# Replacements in a minibinder against a nuclear transport factor 2 family protein

The target is a nuclear transport factor 2 family protein from an unclassified Bradyrhizobium.

Target sequence: MSSAESVIAGELAKWSDAFAHNDWNALTQLYSLNALLYGSAPQLFHGEGIKSYFNALPPLSGAKASFSGVKVVPIGSTLINVAGIVSFSIPTRLESLAFRITLVYVIEEGAWKIISHHVSQKAA

Starting binder: MNLLAMSPEELAEELRRRARTMKPGAFFSLLFELDDNTTSPETKAALERVAAEVGREDEEMKFYAQLFLGPQ

Co-folded model of the target and the binder:
């Protein structure tokens, strides 16, 4: 596993863990203050709007987000381009809702932060 | 079946009917697909109305409805 792949595995684990605990503050902390987010909803979020986006999610015990098919492409030492599938599931079902996701990570003050988050529907 | 060939009102009624029997994840996968494949503001509004309606009835539907609608 490359260094960039190890970094991203750790970052996506933080994302999944924060989501699973409904820790929207921890989830928001993974984003740069300069981040742009197009999620599954039609609106664009930036800055403090990203915190508002996550805080609007209703709590749902046992809901989880997981990442698969992840491709990691480092650009120099300060930027990592990431793409994959994010799946949201709920423990009382044997199904999930999945999206294609692209994330761009940059180093800010010694920590990797998401600077770009884009979701699209998974093609049939 | 071409759900997008229906009028927005007919589509909304059909989706309400399907929501009674579909699993929530499958239902919202369908709504996301329809929304992605239309440019009609009236059709998008119908999808949003259905999402809001079903989201009031069930916690799992509420979760997926928030993913679909976003903060209001």
């Amino acid at each position: 596993m490359s260094s960039a792949e190890s970094v991203i595995a750790g970052e996506l684990a933080k994302w999944s863990d924060a989501f699973a605990h409904n820790d929207w503050n921890a989830l928001t902390q993974l984003y740069s203050l300069n981040a742009l987010l197009y999620g599954s909803a039609p609106q664009l979020f930036h800055g403090e709007g990203i915190k508002s986006y996550f805080n609007a999610l209703p709590p749902l015990s046992g809901a989880k987000a997981s990442f698969s098919g992840v491709k990691v492409v480092p650009i120099g030492s300060t930027l990592i381009n990431v793409a994959g599938i994010v799946s949201f599931s709920i423990p009382t079902r044997l199904e999930s809702l999945a999206f294609r996701i692209t994330l761009v990570y940059v180093i800010e003050e010694g920590a990797w932060k998401i600077i770009s988050h884009h979701v699209s529907q998974k093609a049939a | 079946m071409n759900l997008l060939a229906m009028s927005p009102e007919e589509l909304a009624e059909e989706l309400r009917r399907r929501a009674r029997t579909m699993k929530p994840g499958a239902f919202f996968s369908l709504l996301f697909e329809l929304d992605d494949n239309t440019t009609s503001p009236e059709t998008k509004a119908a999808l949003e109305r259905v999402a809001a309606e079903v989201g009031r009835e069930d916690e799992e539907m509420k979760f997926y409805a928030q993913l679909f609608l976003g903060p209001q």

All structures and binding outcomes here are computed predictions, not experimental measurements.

## 1. E59->V + F68->M

In the starting binder, the first parent, both positions sit in helix 4: E59 grazes target L60, and F68 grazes target A41 and P42. The pair is predicted to be deleterious. V59 rests on target P58 and M68 makes only glancing contacts. Binder E60 gains a hydrogen bond to target T92, but binder K23 loses target E95 and binder F63 loses target F88, which may outweigh the gains.

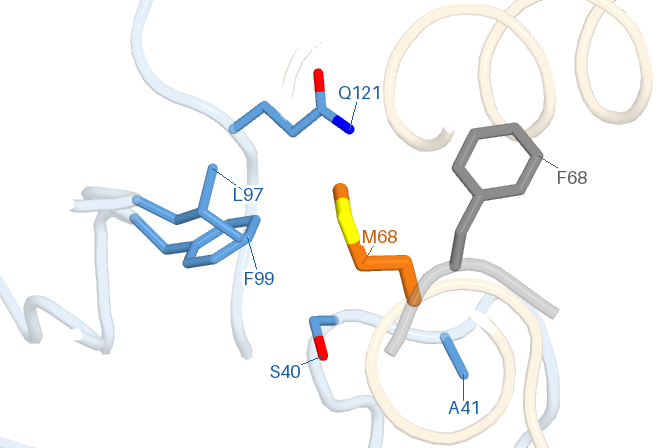
F68->M near target S40, A41, L97, F99 and Q121, with the old side chain gray, the new one orange and target residues blue. These views use one predicted model apiece and draw its polar contacts as dashes; some don't hold up in repeat predictions, and the text doesn't count them.

## 2. K62->P + Y64->H

In helix 4, K62 lies against target P58, and Y64 against target I90 and L97. This design is expected to be a much weaker binder. No reliable complex emerges. Proline may disrupt the helix, and histidine probably suits the nonpolar patch less well.

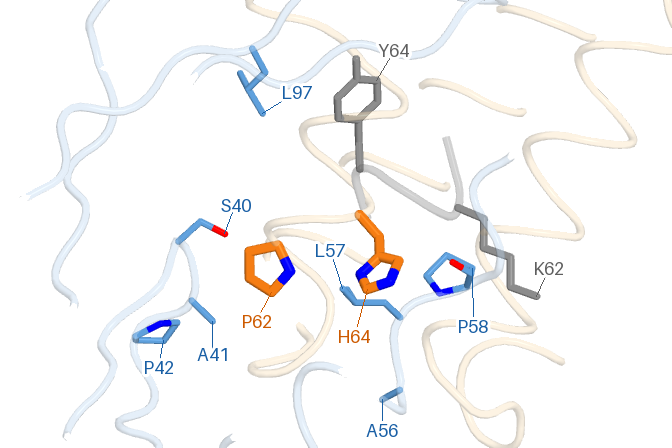
Y64->H and K62->P, with target residues including A56, L57, P58 and L97.

## 3. D36->A + F63->Y

D36 in helix 2 contacts target Q121, while F63 in helix 4 sits among target F19, L60 and F88. The replacements are predicted to be deleterious. A36 hardly reaches Q121, and Y63 keeps its neighbors while adding target A63. The cost could be the reduced Q121 contact or a hydroxyl in nonpolar surroundings.

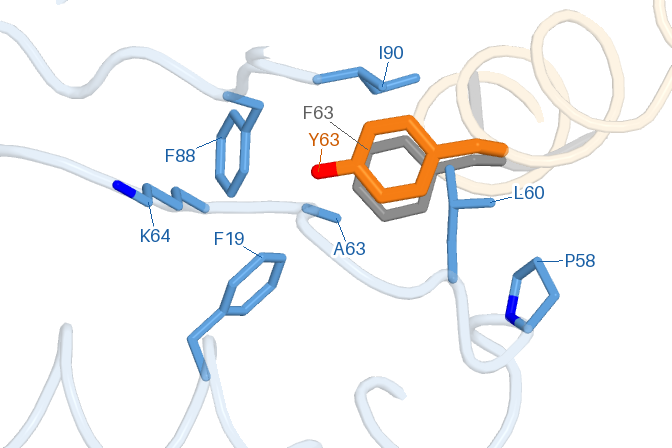
F63->Y among target F19, L60, A63, F88 and I90.

## 4. A26->R + Q66->F + L67->F

The backbone of A26, in helix 2, hydrogen-bonds to target E95. In helix 4, Q66 lies along target A56, L57 and P58, while L67 touches target F88 and bonds through its backbone to target S40 and A41.

The result is expected to be a much stronger binder and becomes the parent. Those backbone bonds all persist, F66 adds target Y53, and F67 adds target F19, L97 and F99. The rings probably fill this hydrophobic surface more completely, although no replacement can be credited individually.

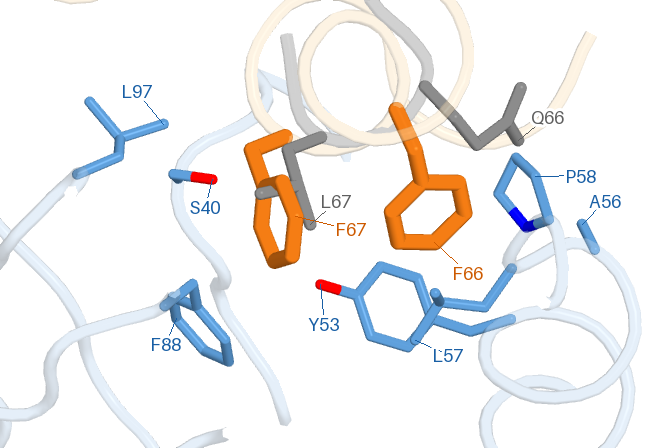
L67->F and Q66->F with target S40, Y53, A56, L57, P58, F88 and L97.

## 5. E60->F + F66->W + L69->Q

Along helix 4, E60 contacts target I90 and forms a salt bridge with target R93, F66 covers target Y53 and A56 to P58, and the L69 backbone bonds to target Q43. This combination is predicted to be deleterious. W66 and Q69 preserve their predecessors' contacts. F60 adds target L60 but gives up the salt bridge, a plausible cost, and binder R26 loses its bond to target E95.

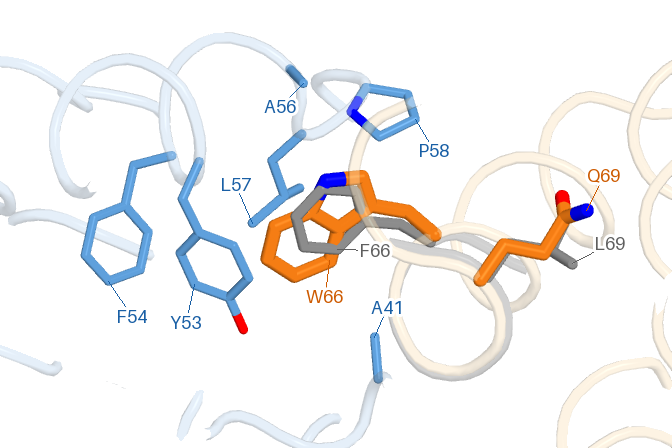
F66->W and L69->Q near target A41, Y53, A56, L57 and P58.

## 6. F28->Y + L69->E

F28 in helix 2 only brushes target L97, and L69 supplies the backbone bond to target Q43. A much weaker binder is expected. It cannot be placed confidently on the target, and the parent's contacts do not explain why.

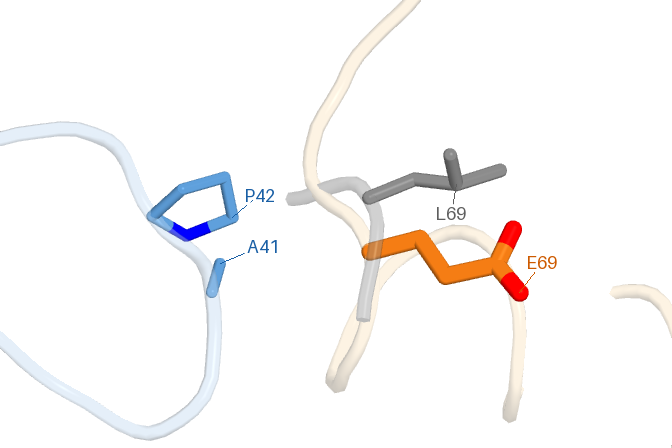
L69->E beside target A41 and P42.

## 7. K44->R + P71->G

K44 in helix 3 has no consistent target contact, while P71 in the C-terminal loop nestles against target F45, Y53 and A56. The change is predicted to be deleterious. R44 likewise finds no steady partner, G71 merely grazes A56, and binder L69 loses its bond to target Q43. Removing the proline ring probably loosens the tail.

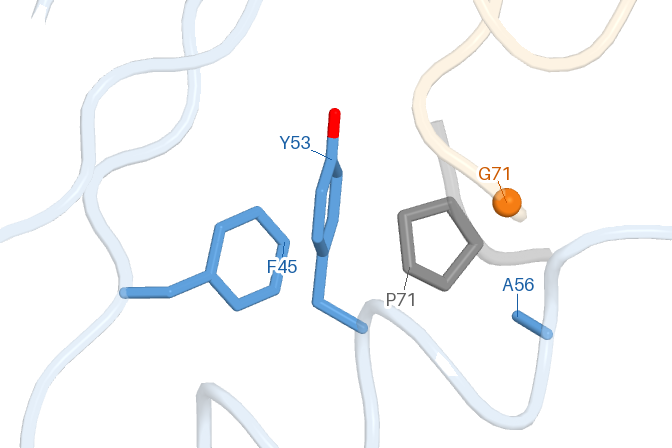
P71->G beside target F45, Y53 and A56.

## 8. F28->T + F32->Q + F63->Q

F28 skims target L97, and F32, also in helix 2, covers target S40, L97, F99 and Q121. F63 now contacts target F19, L57, L60, A63 and I90. Together the replacements are predicted to be strongly deleterious. No dependable binding arrangement appears, probably because polar side chains cannot replace so much hydrophobic packing.

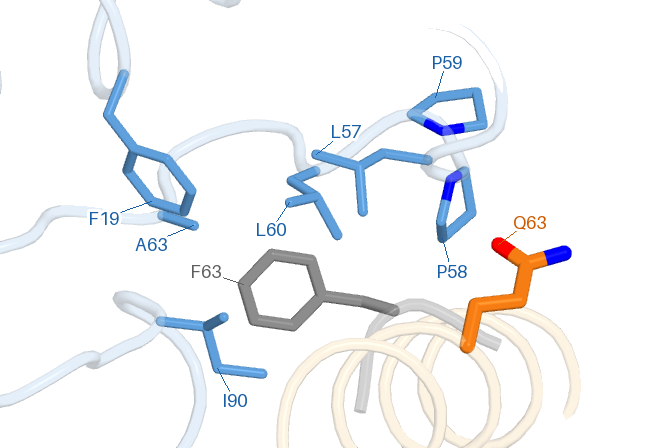
F63->Q among target F19, L57, L60, A63 and I90.

## 9. F28->I + F67->G

F28 lightly touches target L97, and the F67 ring meets target F19, F88, L97 and F99. The design is expected to be a far weaker binder. I28 retains the light touch, while G67 keeps only the backbone bonds to target S40 and A41. The missing ring is the likely cause, perhaps compounded by glycine's poor helix propensity.

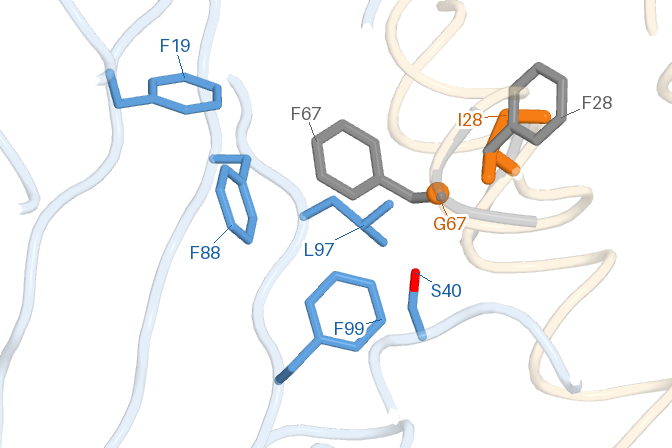
F67->G and F28->I with target F19, S40, F88, L97 and F99.

## 10. P24->L + E60->F + P71->A

P24 in helix 2 just reaches target E95, E60 pairs with target R93, and P71 rests on target F45, Y53 and A56. The set is predicted to be highly deleterious. With no reliable complex to inspect, losing the salt bridge and both rigid prolines is only a possible explanation.

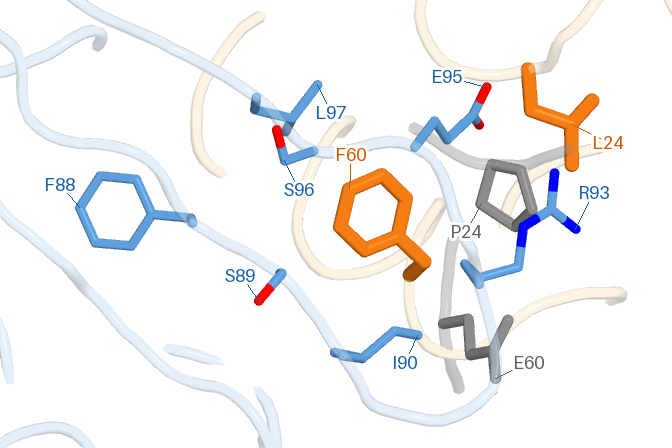
E60->F and P24->L near target I90, R93, E95, S96 and L97.

## 11. G25->Y + P71->F

G25 in helix 2 bonds through its backbone to target E95, and P71 sits against target F45, Y53 and A56. This pair is expected to give a much weaker binder. Its placement is uncertain; either bulky ring may be hard to accommodate.

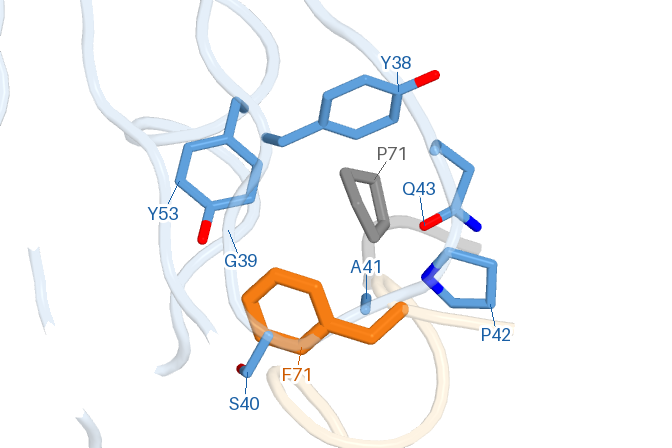
P71->F overlaid on the parent's pose, near target Y38, P42, Q43 and Y53.

## 12. S29->F + E60->R

S29 in helix 2 skirts target S96 and L97, while E60 contacts target I90 and R93. The effect is predicted to be strongly deleterious. No convincing complex is found. Arginine would put a positive charge beside R93, so repulsion is plausible, though the bulk of binder F29 could also matter.

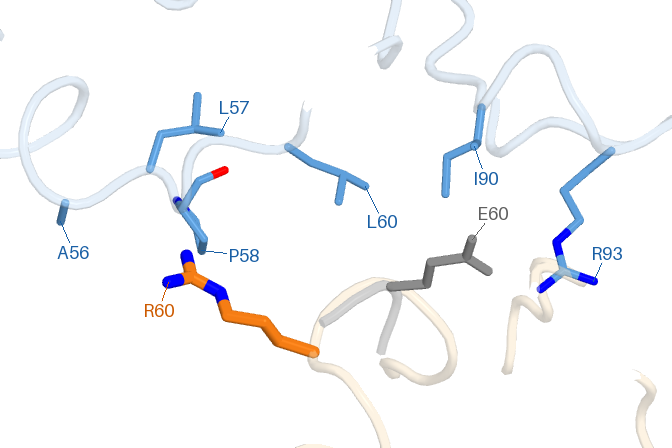
E60->R overlaid on the parent's pose, near target L60, I90 and R93.

## 13. K23->R + E60->P + L69->V

K23, in the loop before helix 2, leans on target E95. E60 makes the salt bridge to target R93, and L69 the backbone bond to target Q43. The expectation is a far weaker binder. Its contacts cannot be assigned reliably, but proline removes the negative charge and may distort helix 4.

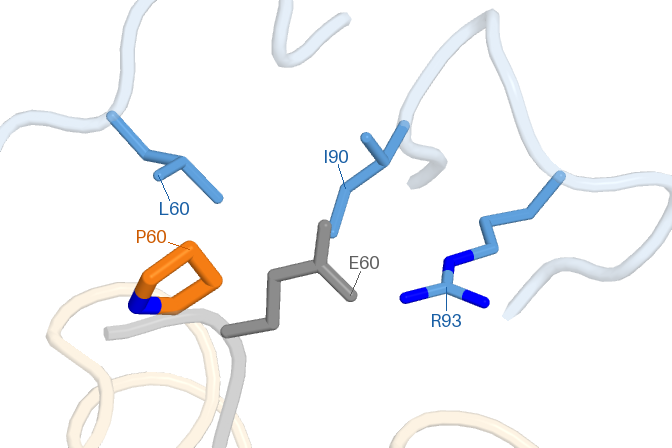
E60->P overlaid on the parent's pose, beside target L60, I90 and R93.

## 14. K23->T + K62->R

K23 contacts target E95, and K62 contacts target P58. These replacements are predicted to be beneficial, and both pass into the new parent. T23 hydrogen-bonds to E95 and rests against target R93, while R62 stays on P58. The short hydroxyl side chain may suit this charged loop better, though its effect is not separated from that of R62.

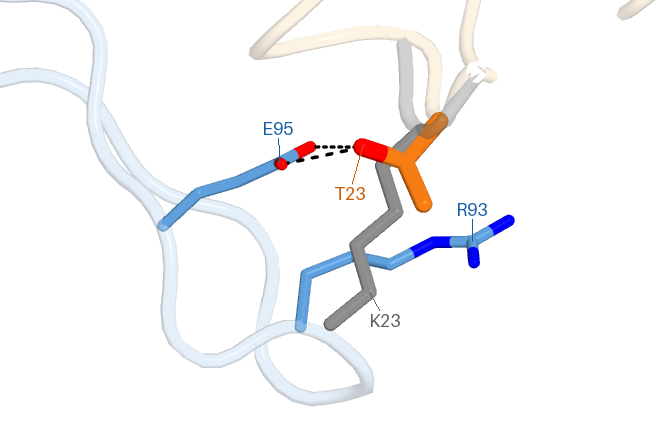
K23->T beside target R93 and E95.

## 15. F66->I + F68->L

F66 spans target Y53, A56, L57 and P58, and F68 brushes target A41 and P42. The design is expected to be a much weaker binder. I66 misses P58, and L68 touches the target only lightly. Binder F32 leaves target S40, L97 and F99 for P42. These losses apparently outweigh new contacts from binder E59 to target P58 and binder F63 to target W24.

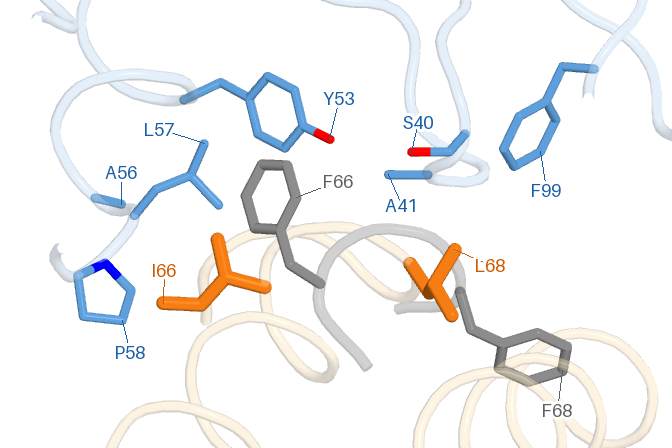
F66->I and F68->L with target S40, A41, Y53, A56, L57, P58 and F99.

## 16. E48->A + E59->R + F66->L

E48 in helix 3 has no steady partner on the target, E59 now rests on target L60, and F66 covers target Y53 and A56 to P58. The trio is predicted to be strongly deleterious. A48 remains uninvolved, and R59 adds a hydrogen bond to the target P59 backbone. However, L66 misses Y53 and P58, and binder F63 loses target L57, suggesting that leucine lacks the ring's reach.

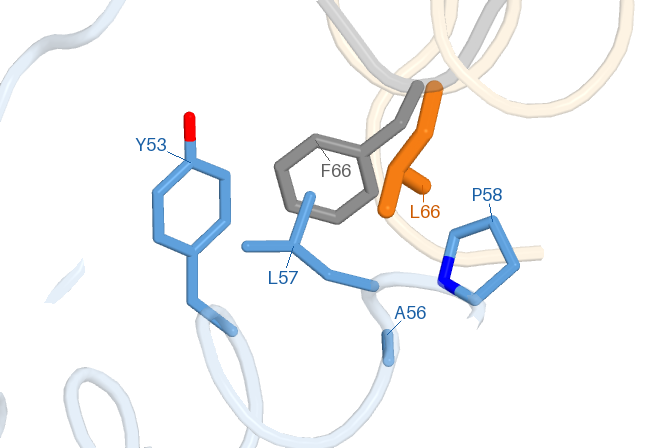
F66->L beside target Y53, A56, L57 and P58.

## 17. G25->P + Y64->F

G25 provides a backbone bond to target E95, and Y64 lies on target I90 and L97. A stronger binder is expected, so this becomes the parent. P25 fits against target R93, E95 and S96, while F64 adds target F88. Binder positions 25 and 26 lose their backbone bonds to E95, but binder T23 and R26 now press against it. Closer packing at either site may more than repay those bonds.

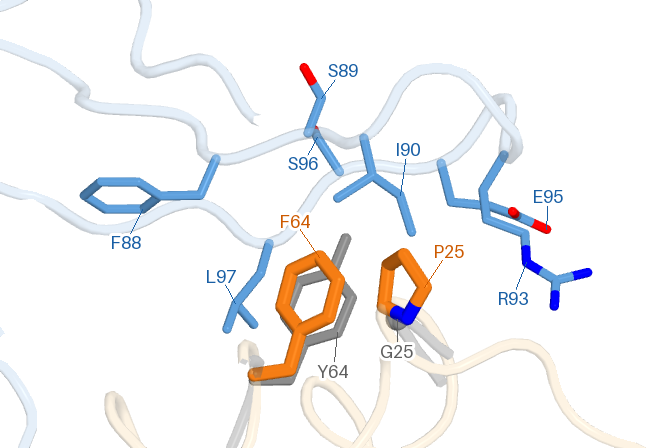
Y64->F and G25->P with target F88, I90, R93, E95, S96 and L97.

## 18. F63->V + L69->W

F63 is surrounded by target F19, L57, L60, A63 and I90, and the L69 backbone bonds to target Q43. The pair is predicted to be highly deleterious. No trustworthy complex results. Valine probably underfills the hydrophobic site, although tryptophan's bulk may contribute.

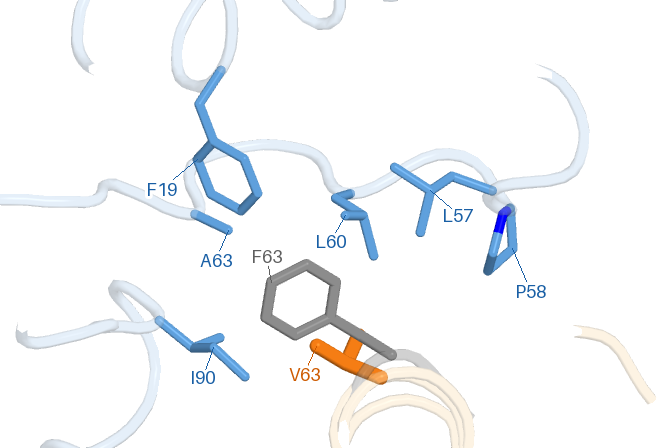
F63->V among target F19, L57, L60, A63 and I90.

## 19. P25->N + F32->Y + R62->E

P25 contacts target R93, E95 and S96, F32 covers target S40, L97, F99 and Q121, and R62 touches target P58. This is expected to be a much weaker binder. N25 hydrogen-bonds to the target backbone at F88 and E95, Y32 does so at S40, and E62 stays on P58. Yet N25 leaves R93, and binder T23, F64 and F67 lose packing against target E95, F88 and L97, respectively, though F67 gains some against S40. The added hydrogen bonds seem not to compensate.

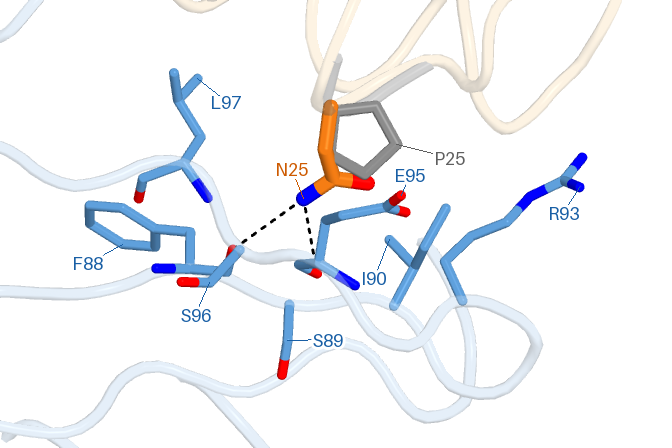
P25->N near target F88, R93, E95 and S96.

## What the predictions favor

The best design overall is design 17, expected to be a much stronger binder than the start. It carries K23->T + G25->P + A26->R + K62->R + Y64->F + Q66->F + L67->F.

Final binder: MNLLAMSPEELAEELRRRARTMTPPRFFSLLFELDDNTTSPETKAALERVAAEVGREDEEMRFFAFFFLGPQ

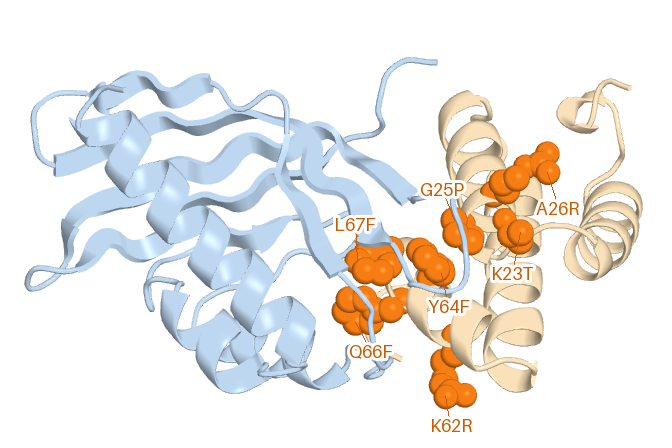
The final complex, with the target pale blue, the binder pale orange and side chains that differ from the start as orange spheres.

The predictions favor a phenylalanine-rich face on helix 4. Binder F63 sits among target F19, L57, L60, A63 and I90, binder F64 and F67 share target F88 and L97, and binder F66 reaches target Y53 and P58. From helix 2, F32 extends this face over target L97 and F99.

Around that center, they favor an acidic binder residue 60 opposite target R93, and compact binder residues such as T23 and P25 against the target loop bearing R93 and E95. Backbone bonds from binder positions 67 and 69 to target S40, A41 and Q43 appear to secure the helix end, with binder P71 resting on target F45, Y53 and A56.

Because every design combines replacements, single-position preferences remain inferences. Still, the predictions argue against shrinking the central rings or making them more polar, removing the negative charge at binder position 60, putting proline into helix 4, or replacing binder P71.